Side-chain requirements of a minibinder for a Desulfurivibrio PilZ protein

The surface covered by the starting binder joined two distant parts of the target chain, a loop near the amino terminus and the end of a helix near the carboxyl terminus. The target was the type IV pilus assembly protein PilZ from Desulfurivibrio, and the binder, an 89-residue miniprotein, faced it with a beta sheet. All structures and outcomes described here were computed by a prediction model rather than measured, and real binding may differ.

Target sequence: MNQEQVTRHSFRLPVSGLDEVTVKINGREREIFNLSNHGIGVRFRPPEAFDPEGPPLAVELKLGDVDLRLTGKVVHISREGNDYLCGIDLVDLDETSRQHLLAHVARLRAQLFKSDE

Starting binder sequence: PSLIEQIIANPKAASKLAELSELERYVEEQGIPIEVVDEGSYISATIYSPDEKYYLMFKYDLKGFLRQIVVINTKTNEVRKAKFKRKLQ

The predicted pose of the binder on its target:
Amino acid sequence: MNQEQVTRHSFRLPVSGLDEVTVKINGREREIFNLSNHGIGVRFRPPEAFDPEGPPLAVELKLGDVDLRLTGKVVHISREGNDYLCGIDLVDLDETSRQHLLAHVARLRAQLFKSDE
Amino acid sequence: PSLIEQIIANPKAASKLAELSELERYVEEQGIPIEVVDEGSYISATIYSPDEKYYLMFKYDLKGFLRQIVVINTKTNEVRKAKFKRKLQ
């Protein structure tokens, strides 16, 4: 198996409406719309200027009872109506934070398997 | 329609991938990336449709038999599911 068949394809779990996952970017709560082992997708609203070449973002990610203080870097911005959809990579994840993120993604998958809708 | 398209239209068509090895062979033949995770009591396998509009989650038991499929529309977040009977062997 070569790496292209198993390489990163950002298997981002949709998290719309899940109370167990919240995020603050630079101290301000934002709507998170997906989550992966190394990144998040968040929604920003004008008039906030968003600079993909700007300084790293302070990311406070709450995963159930676990609070992670992380650093994020914008890797993609797109527009949807009046909003920006921003893909943010979580950089310099220490091993403990990475394991919490992996475990929470696994729990969210399990919830989707168990839910009636 | 491709097998993935059939499953998106009707999740029960995932029965055509009743064993994890069949899914792994299918995605290898089609060049589709797959994430396979051993969750301890089951195996989770995830793919995107080629156009990335759909997220398909397959649940296999530890013997590799399909138990559930969850299909998520990544744009609308609509979720469709099908469950499959446990093999009693």

Each design introduced substitutions into the best binder so far, termed the incumbent, and was compared with it. Residues belong to the binder unless assigned to the target.

The first design changed tyrosine 55 to glutamine in the third strand, where the ring had lain against the target loop from Phe11 to Pro14. The variant was predicted to bind more tightly and became the incumbent. Gln55 hydrogen-bonded to the backbone of target Arg12, while Met57, Lys75 and Asn77 reached target Leu13, Glu80 and Phe33, respectively. A slimmer, polar side chain probably suited the exposed backbone and let the surfaces settle together.

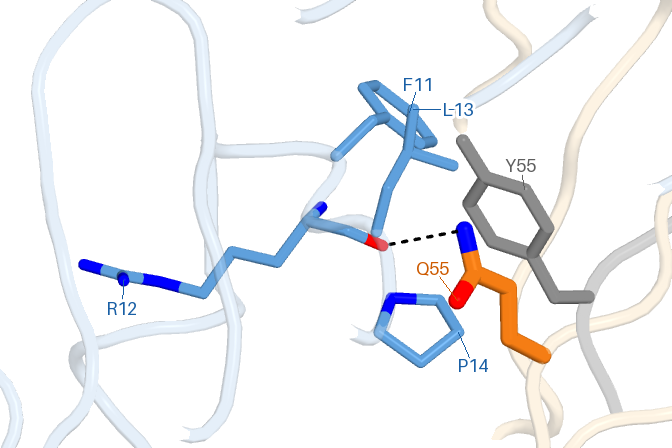
Tyrosine 55 to glutamine beside target Phe11 to Pro14, with the old side chain gray, the new one orange and target residues blue. The close-ups each come from a single predicted structure, whose polar contacts are dashed; the description keeps to bonds found in a majority of the models.

The second design combined tyrosine 48 to aspartate with glutamate 52 to leucine. Tyr48, in the second strand, had touched target Phe11 and bonded to the backbone of target Ser10 and Arg12; Glu52, in a loop, had bonded to target Thr7. In the prediction, the change seemed to do nothing, and it was dropped. These hydrogen bonds vanished, but Asp48 and Gln55 both met target Phe11, suggesting that the bonds were dispensable or compensated.

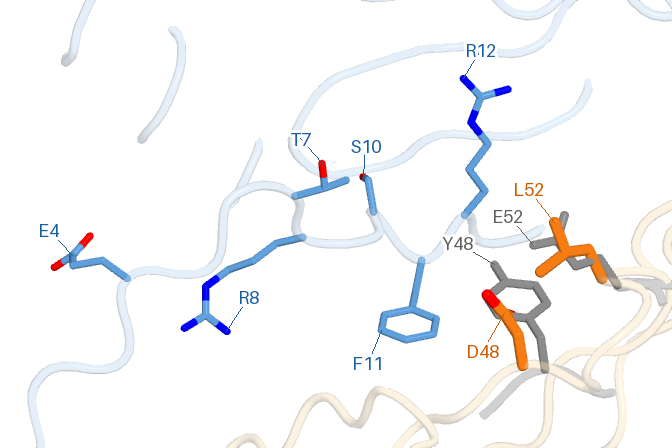
Tyrosine 48 to aspartate and glutamate 52 to leucine, with target Thr7, Ser10, Phe11 and Arg12.

Next came glutamate 52 to arginine, methionine 57 to tryptophan and lysine 75 to phenylalanine. Glu52 had contacted target Thr7, the third-strand Met57 target Leu13, Arg109, Leu112 and Phe113, and the loop residue Lys75 target Glu80. Judged against the incumbent, the modelled hold was looser. Both new rings reached additional target residues, but Arg52 only grazed target His9, and Tyr48 lost its bond to target Arg12. Tryptophan may have crowded the interface, although its effect was not isolated.

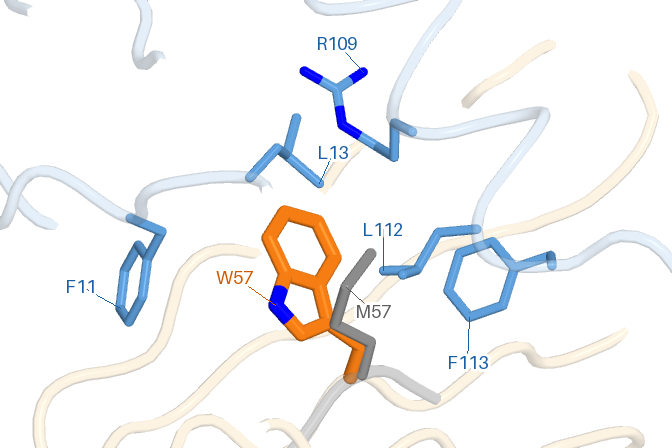
Methionine 57 to tryptophan among target Phe11, Leu13, Arg109, Leu112 and Phe113.

Another design joined glutamate 35 to lysine, valine 37 to isoleucine and threonine 46 to isoleucine, in the first two strands. Glu35 and Thr46 had rested on target Phe11, and Val37 on target Arg109. The variant was expected to bind far less tightly. It could not be placed reliably on the target, so the cause remained uncertain, though a positive charge near target Arg109 and added bulk were both plausible.

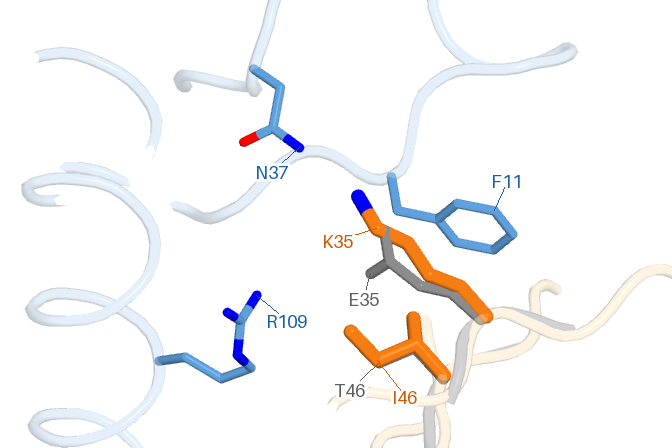
Glutamate 35 to lysine and threonine 46 to isoleucine, overlaid on the earlier pose, with target Phe11, Asn37 and Arg109.

Leucine 3 to isoleucine was then paired with tyrosine 48 to alanine. Leu3, in the first helix, had no lasting target contact, whereas Tyr48 lay along target Ser10 to Arg12. The change seemed to help predicted binding, and both substitutions entered the incumbent. Ile3 stayed off the interface, Ala48 only brushed target Phe11, and Met57 left target Leu13, but Gln55 now packed against target Phe11. Removing the ring may have made room for the loop, although the earlier aspartate variant had brought no gain and Ile3 could have contributed.

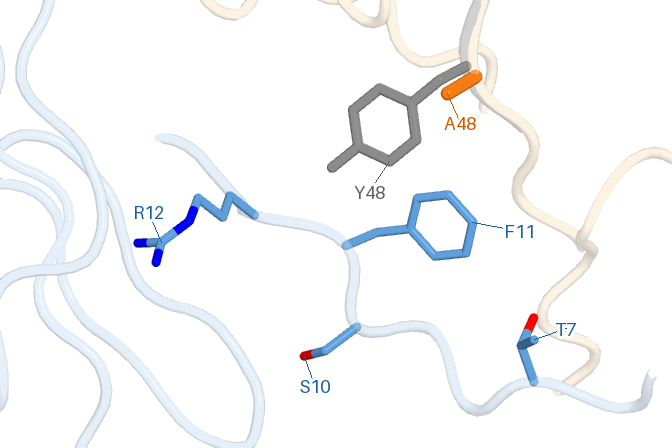
Tyrosine 48 to alanine beside target Ser10, Phe11 and Arg12.

Serine 44 to threonine and threonine 46 to serine altered second-strand residues touching target Phe113 and Phe11, respectively. Against the incumbent, the computed hold was neither firmer nor looser, and neither was retained. Both contacts persisted, while Lys81 and Lys83 rearranged along the target's tail. Small hydroxyl-bearing side chains appeared interchangeable here.

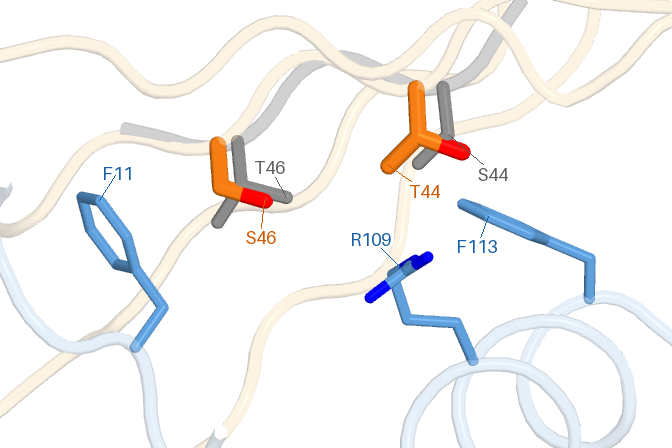
Serine 44 to threonine and threonine 46 to serine, with target Phe11, Arg109 and Phe113.

Asparagine 77 to glutamine lengthened a fifth-strand residue that had packed against target Pro14 and Phe33 and hydrogen-bonded to the backbone of the latter. The variant was predicted to bind far less tightly. Gln77 kept the packing but lost the bond, and Lys81 lost its bond to target Ser115. The extra methylene probably carried the amide past its backbone partner.

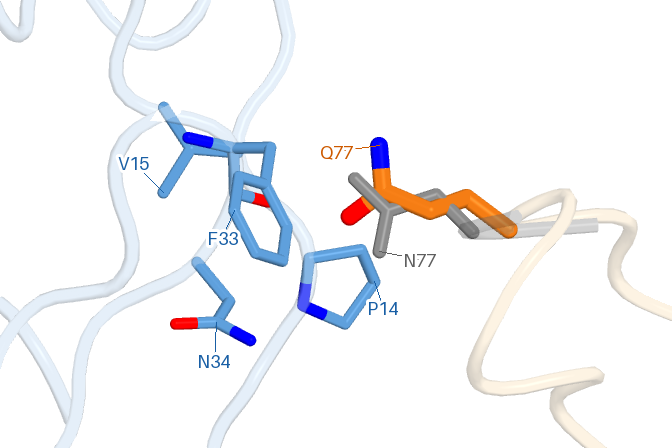
Asparagine 77 to glutamine near target Pro14 and Phe33.

Threonine 46 to proline replaced a strand residue resting on target Phe11. The change seemed to hurt modelled binding severely. Pro46 still touched that ring, but the binder shifted, separating Glu35, Val37 and Met57 from target Phe11, Arg109 and Leu112, respectively. Proline lacks the backbone hydrogen used in strand pairing and, unlike serine, probably distorted the sheet.

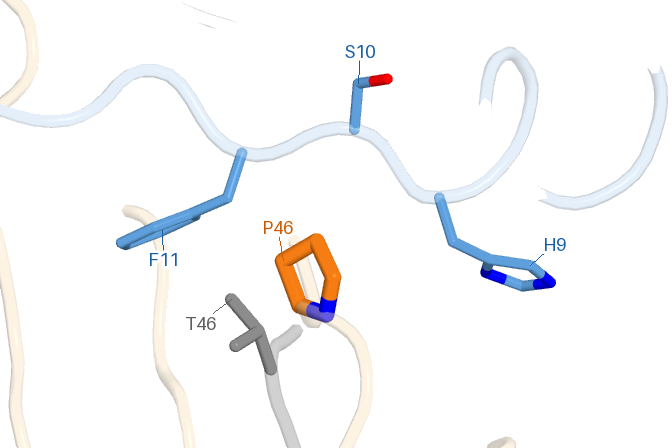
Threonine 46 to proline beside target His9, Ser10 and Phe11.

Glutamate 35 to leucine was combined with threonine 74 to isoleucine. Glu35 had touched target Phe11 and bonded to target Asn37, while Thr74, in a loop, had skimmed target Phe33 and Asn34. The predicted hold was about as firm as before, and the incumbent stood. Leu35 preserved the packing without the bond, Ile74 remained peripheral, and Val79 reached target Leu112. Nonpolar contact may have offset the lost polar interactions.

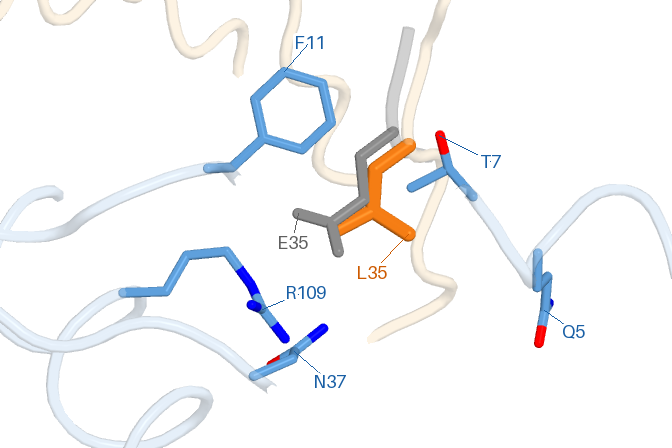
Glutamate 35 to leucine, with target Phe11, Asn37 and Arg109.

Glutamine 30 to asparagine shortened a third-helix residue with no persistent target contact. The variant was expected to bind as well as the incumbent and was set aside. Asn30 likewise stayed clear of the target, and Lys83 left target Asp116 at no evident cost.

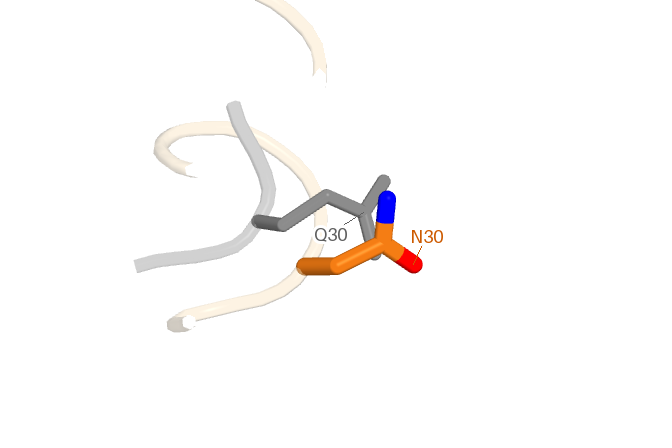
Glutamine 30 to asparagine, with no target residue near enough to be drawn.

Three loop substitutions followed: proline 1 to methionine, glutamate 39 to glycine and threonine 74 to isoleucine. Pro1 had been away from the interface, Glu39 had formed a salt bridge with target Arg109, and Thr74 had skimmed target Phe33 and Asn34. The change seemed to improve predicted binding, and all three were carried forward. Met1 and Gly39 made no stable contact and Ile74 only faint ones, but Glu35 took over the salt bridge and Met57 regained target Leu13. Removing one carboxylate may have freed the arginine for a better-placed partner, though no substitution could be credited alone.

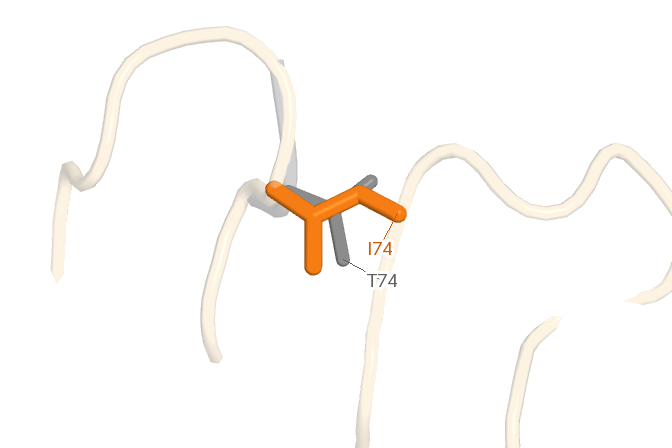
Threonine 74 to isoleucine, with no target residue within drawing distance.

The next design carried isoleucine 34 to phenylalanine, tyrosine 42 to methionine and lysine 81 to threonine. The loop residues Ile34 and Tyr42 had respectively grazed target Phe11 and packed against target Phe113, and Lys81, in the fifth strand, had bonded to the backbone of target Leu112. Compared with the incumbent, the computed hold was far looser. No dependable binding arrangement emerged. Losing an aromatic partner and a long hydrogen-bond donor may have released the end of the target helix.

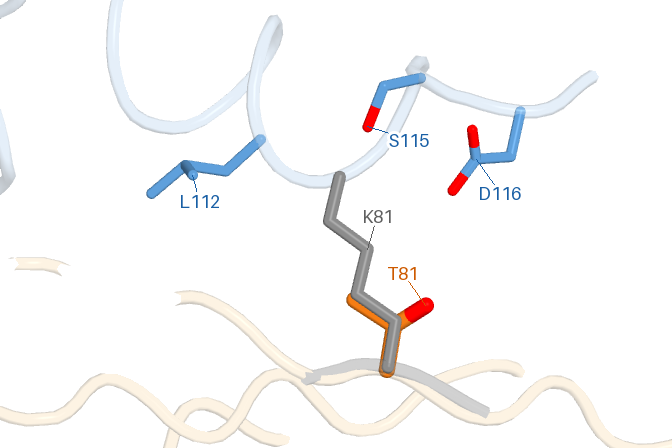
Lysine 81 to threonine, overlaid on the earlier pose, with target Leu112, Ser115 and Asp116.

Isoleucine 34 to phenylalanine recurred with glutamine 68 to methionine and asparagine 77 to phenylalanine. Ile34 had bordered target Phe11, while Gln68, in the fourth strand, and Asn77 had bonded to the backbone of target Phe113 and Phe33, respectively. The variant was predicted to bind much less tightly. Phe34 remained marginal, both bonds disappeared, and Phe77 no longer reached target Pro14. Given the glutamine result, position 77 was the likeliest cause.

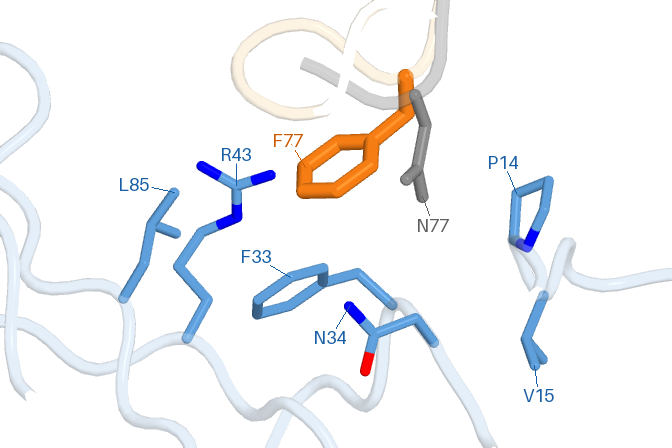
Asparagine 77 to phenylalanine, with target Pro14, Val15, Phe33 and Asn34.

Serine 44 to phenylalanine accompanied glutamine 55 to glutamate. Ser44 had touched target Phe113, and Gln55 had engaged target Phe11 and Arg12. The change seemed to hurt binding in the model. Glu55 kept the glutamine's contacts and Phe44 additionally reached target Arg109, but Tyr42 lost its packing and Gln68 its hydrogen bond to target Phe113. The new ring probably displaced its neighbours, although the added charge could also have mattered.

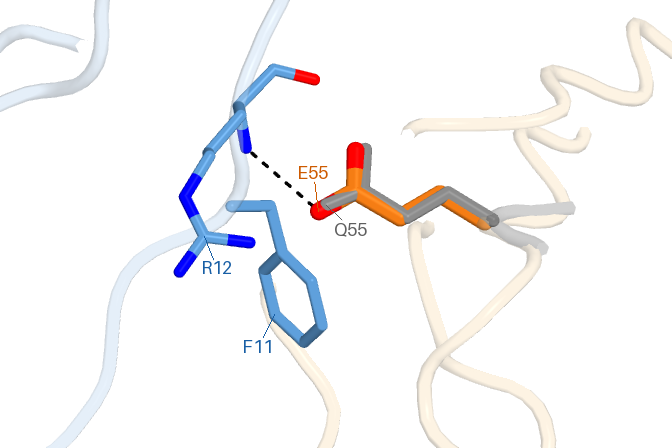
Glutamine 55 to glutamate beside target Phe11 and Arg12.

Isoleucine 47 to leucine was tested with asparagine 77 to threonine. Ile47, in the second strand, had lightly touched target Phe11, and Asn77 had spanned target Pro14 and Phe33. Relative to the incumbent, the predicted hold was far weaker. Leu47 remained marginal, while Thr77 kept only target Pro14, its hydroxyl apparently too short in reach to replace the amide.

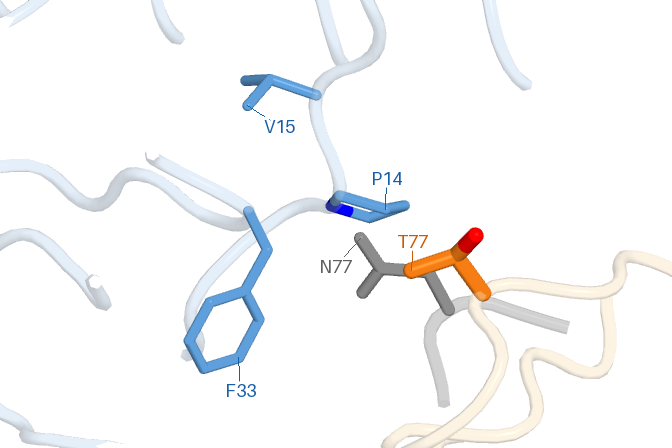
Asparagine 77 to threonine near target Pro14, Val15 and Phe33.

Asparagine 77 to lysine and lysine 83 to methionine both altered the fifth strand, where Asn77 had bonded to target Phe33 and Lys83 had brushed target Ser115 and Asp116. The variant was expected to bind far less tightly. The binder moved, Met83 had no regular partner, and Lys77 retained only target Pro14. As with the other replacements of Asn77, the missing backbone bond offered the simplest explanation.

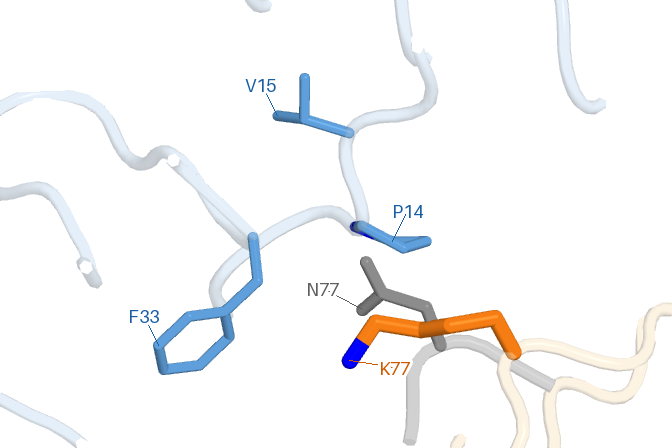
Asparagine 77 to lysine near target Pro14, Val15 and Phe33.

A further design combined glutamine 68 to leucine, isoleucine 74 to methionine and lysine 75 to arginine. Gln68 had bonded to target Phe113, Ile74 had skirted target Phe33, Asn34 and Leu85, and Lys75 had touched target Glu80. The change seemed to leave predicted binding unaltered and was not adopted. Leu68 packed against target Phe113 without the bond, Met74 reached target Arg12, and Arg75 stayed on target Glu80. The Gln68 bond thus appeared expendable, at least in this combination.

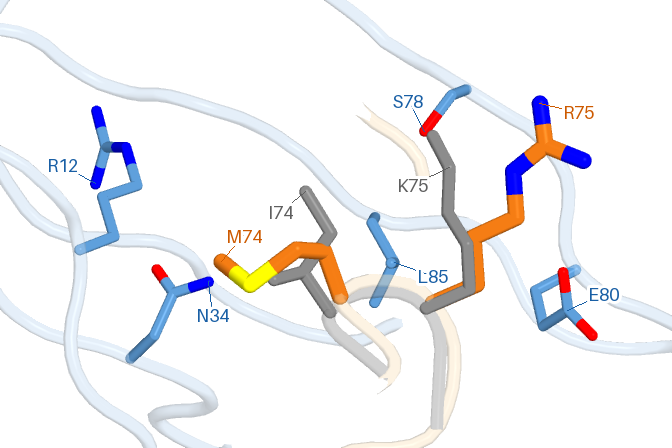
Lysine 75 to arginine and isoleucine 74 to methionine, with target Arg12, Asn34, Glu80 and Leu85.

Tyrosine 42 to isoleucine replaced the loop ring that had packed against target Phe113. Judged against the incumbent, the modelled hold was far looser. The binder had no credible placement on the target. Together with the earlier methionine variant, this suggested that the site needed a broad aromatic face and that hydrophobicity alone was insufficient.

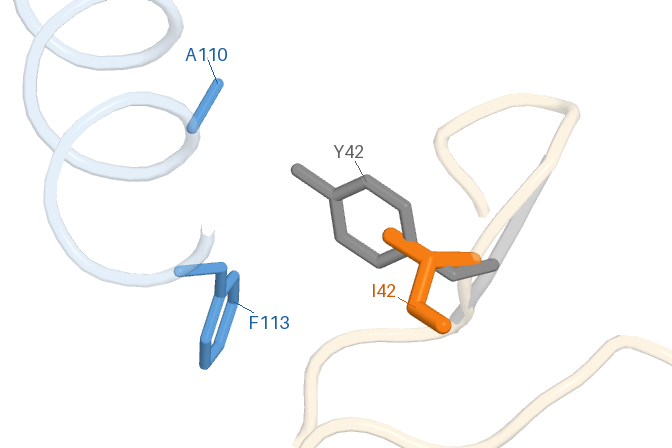
Tyrosine 42 to isoleucine, overlaid on the earlier pose, with target Ala110 and Phe113.

The best design overall therefore carried Met1, Ile3, Gly39, Ala48, Gln55 and Ile74. It was predicted to bind far better than the starting design, with a confidently modelled interface.

Final binder sequence: MSIIEQIIANPKAASKLAELSELERYVEEQGIPIEVVDGGSYISATIASPDEKYQLMFKYDLKGFLRQIVVINIKTNEVRKAKFKRKLQ

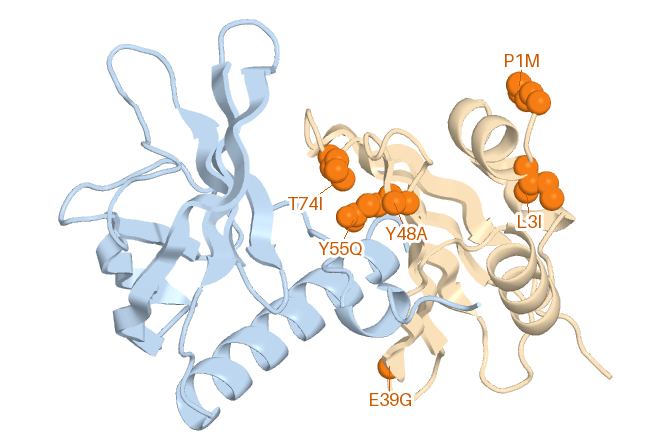
The final complex, with the target pale blue, the binder pale orange and side chains differing from the start shown as orange spheres.

Taken together, the predictions favored a binder that enclosed target Phe113 with an aromatic Tyr42, a small residue at 44, a flexible Met57, and packing from Lys59, Gln68 and Val70. Along the target loop bearing Phe11 and Arg12, they favored glutamine at 55, threonine or serine at 46 and probably alanine at 48. Asn77 supplied an amide of the right length for the backbone of target Phe33, while the favored design paired Glu35 with target Arg109 and Lys81 with the backbone of target Leu112. The predictions argued most clearly against replacing Asn77, removing the ring at 42 or placing proline at 46, and more tentatively against bulky rings at 44 and 57 or a positive charge at 35.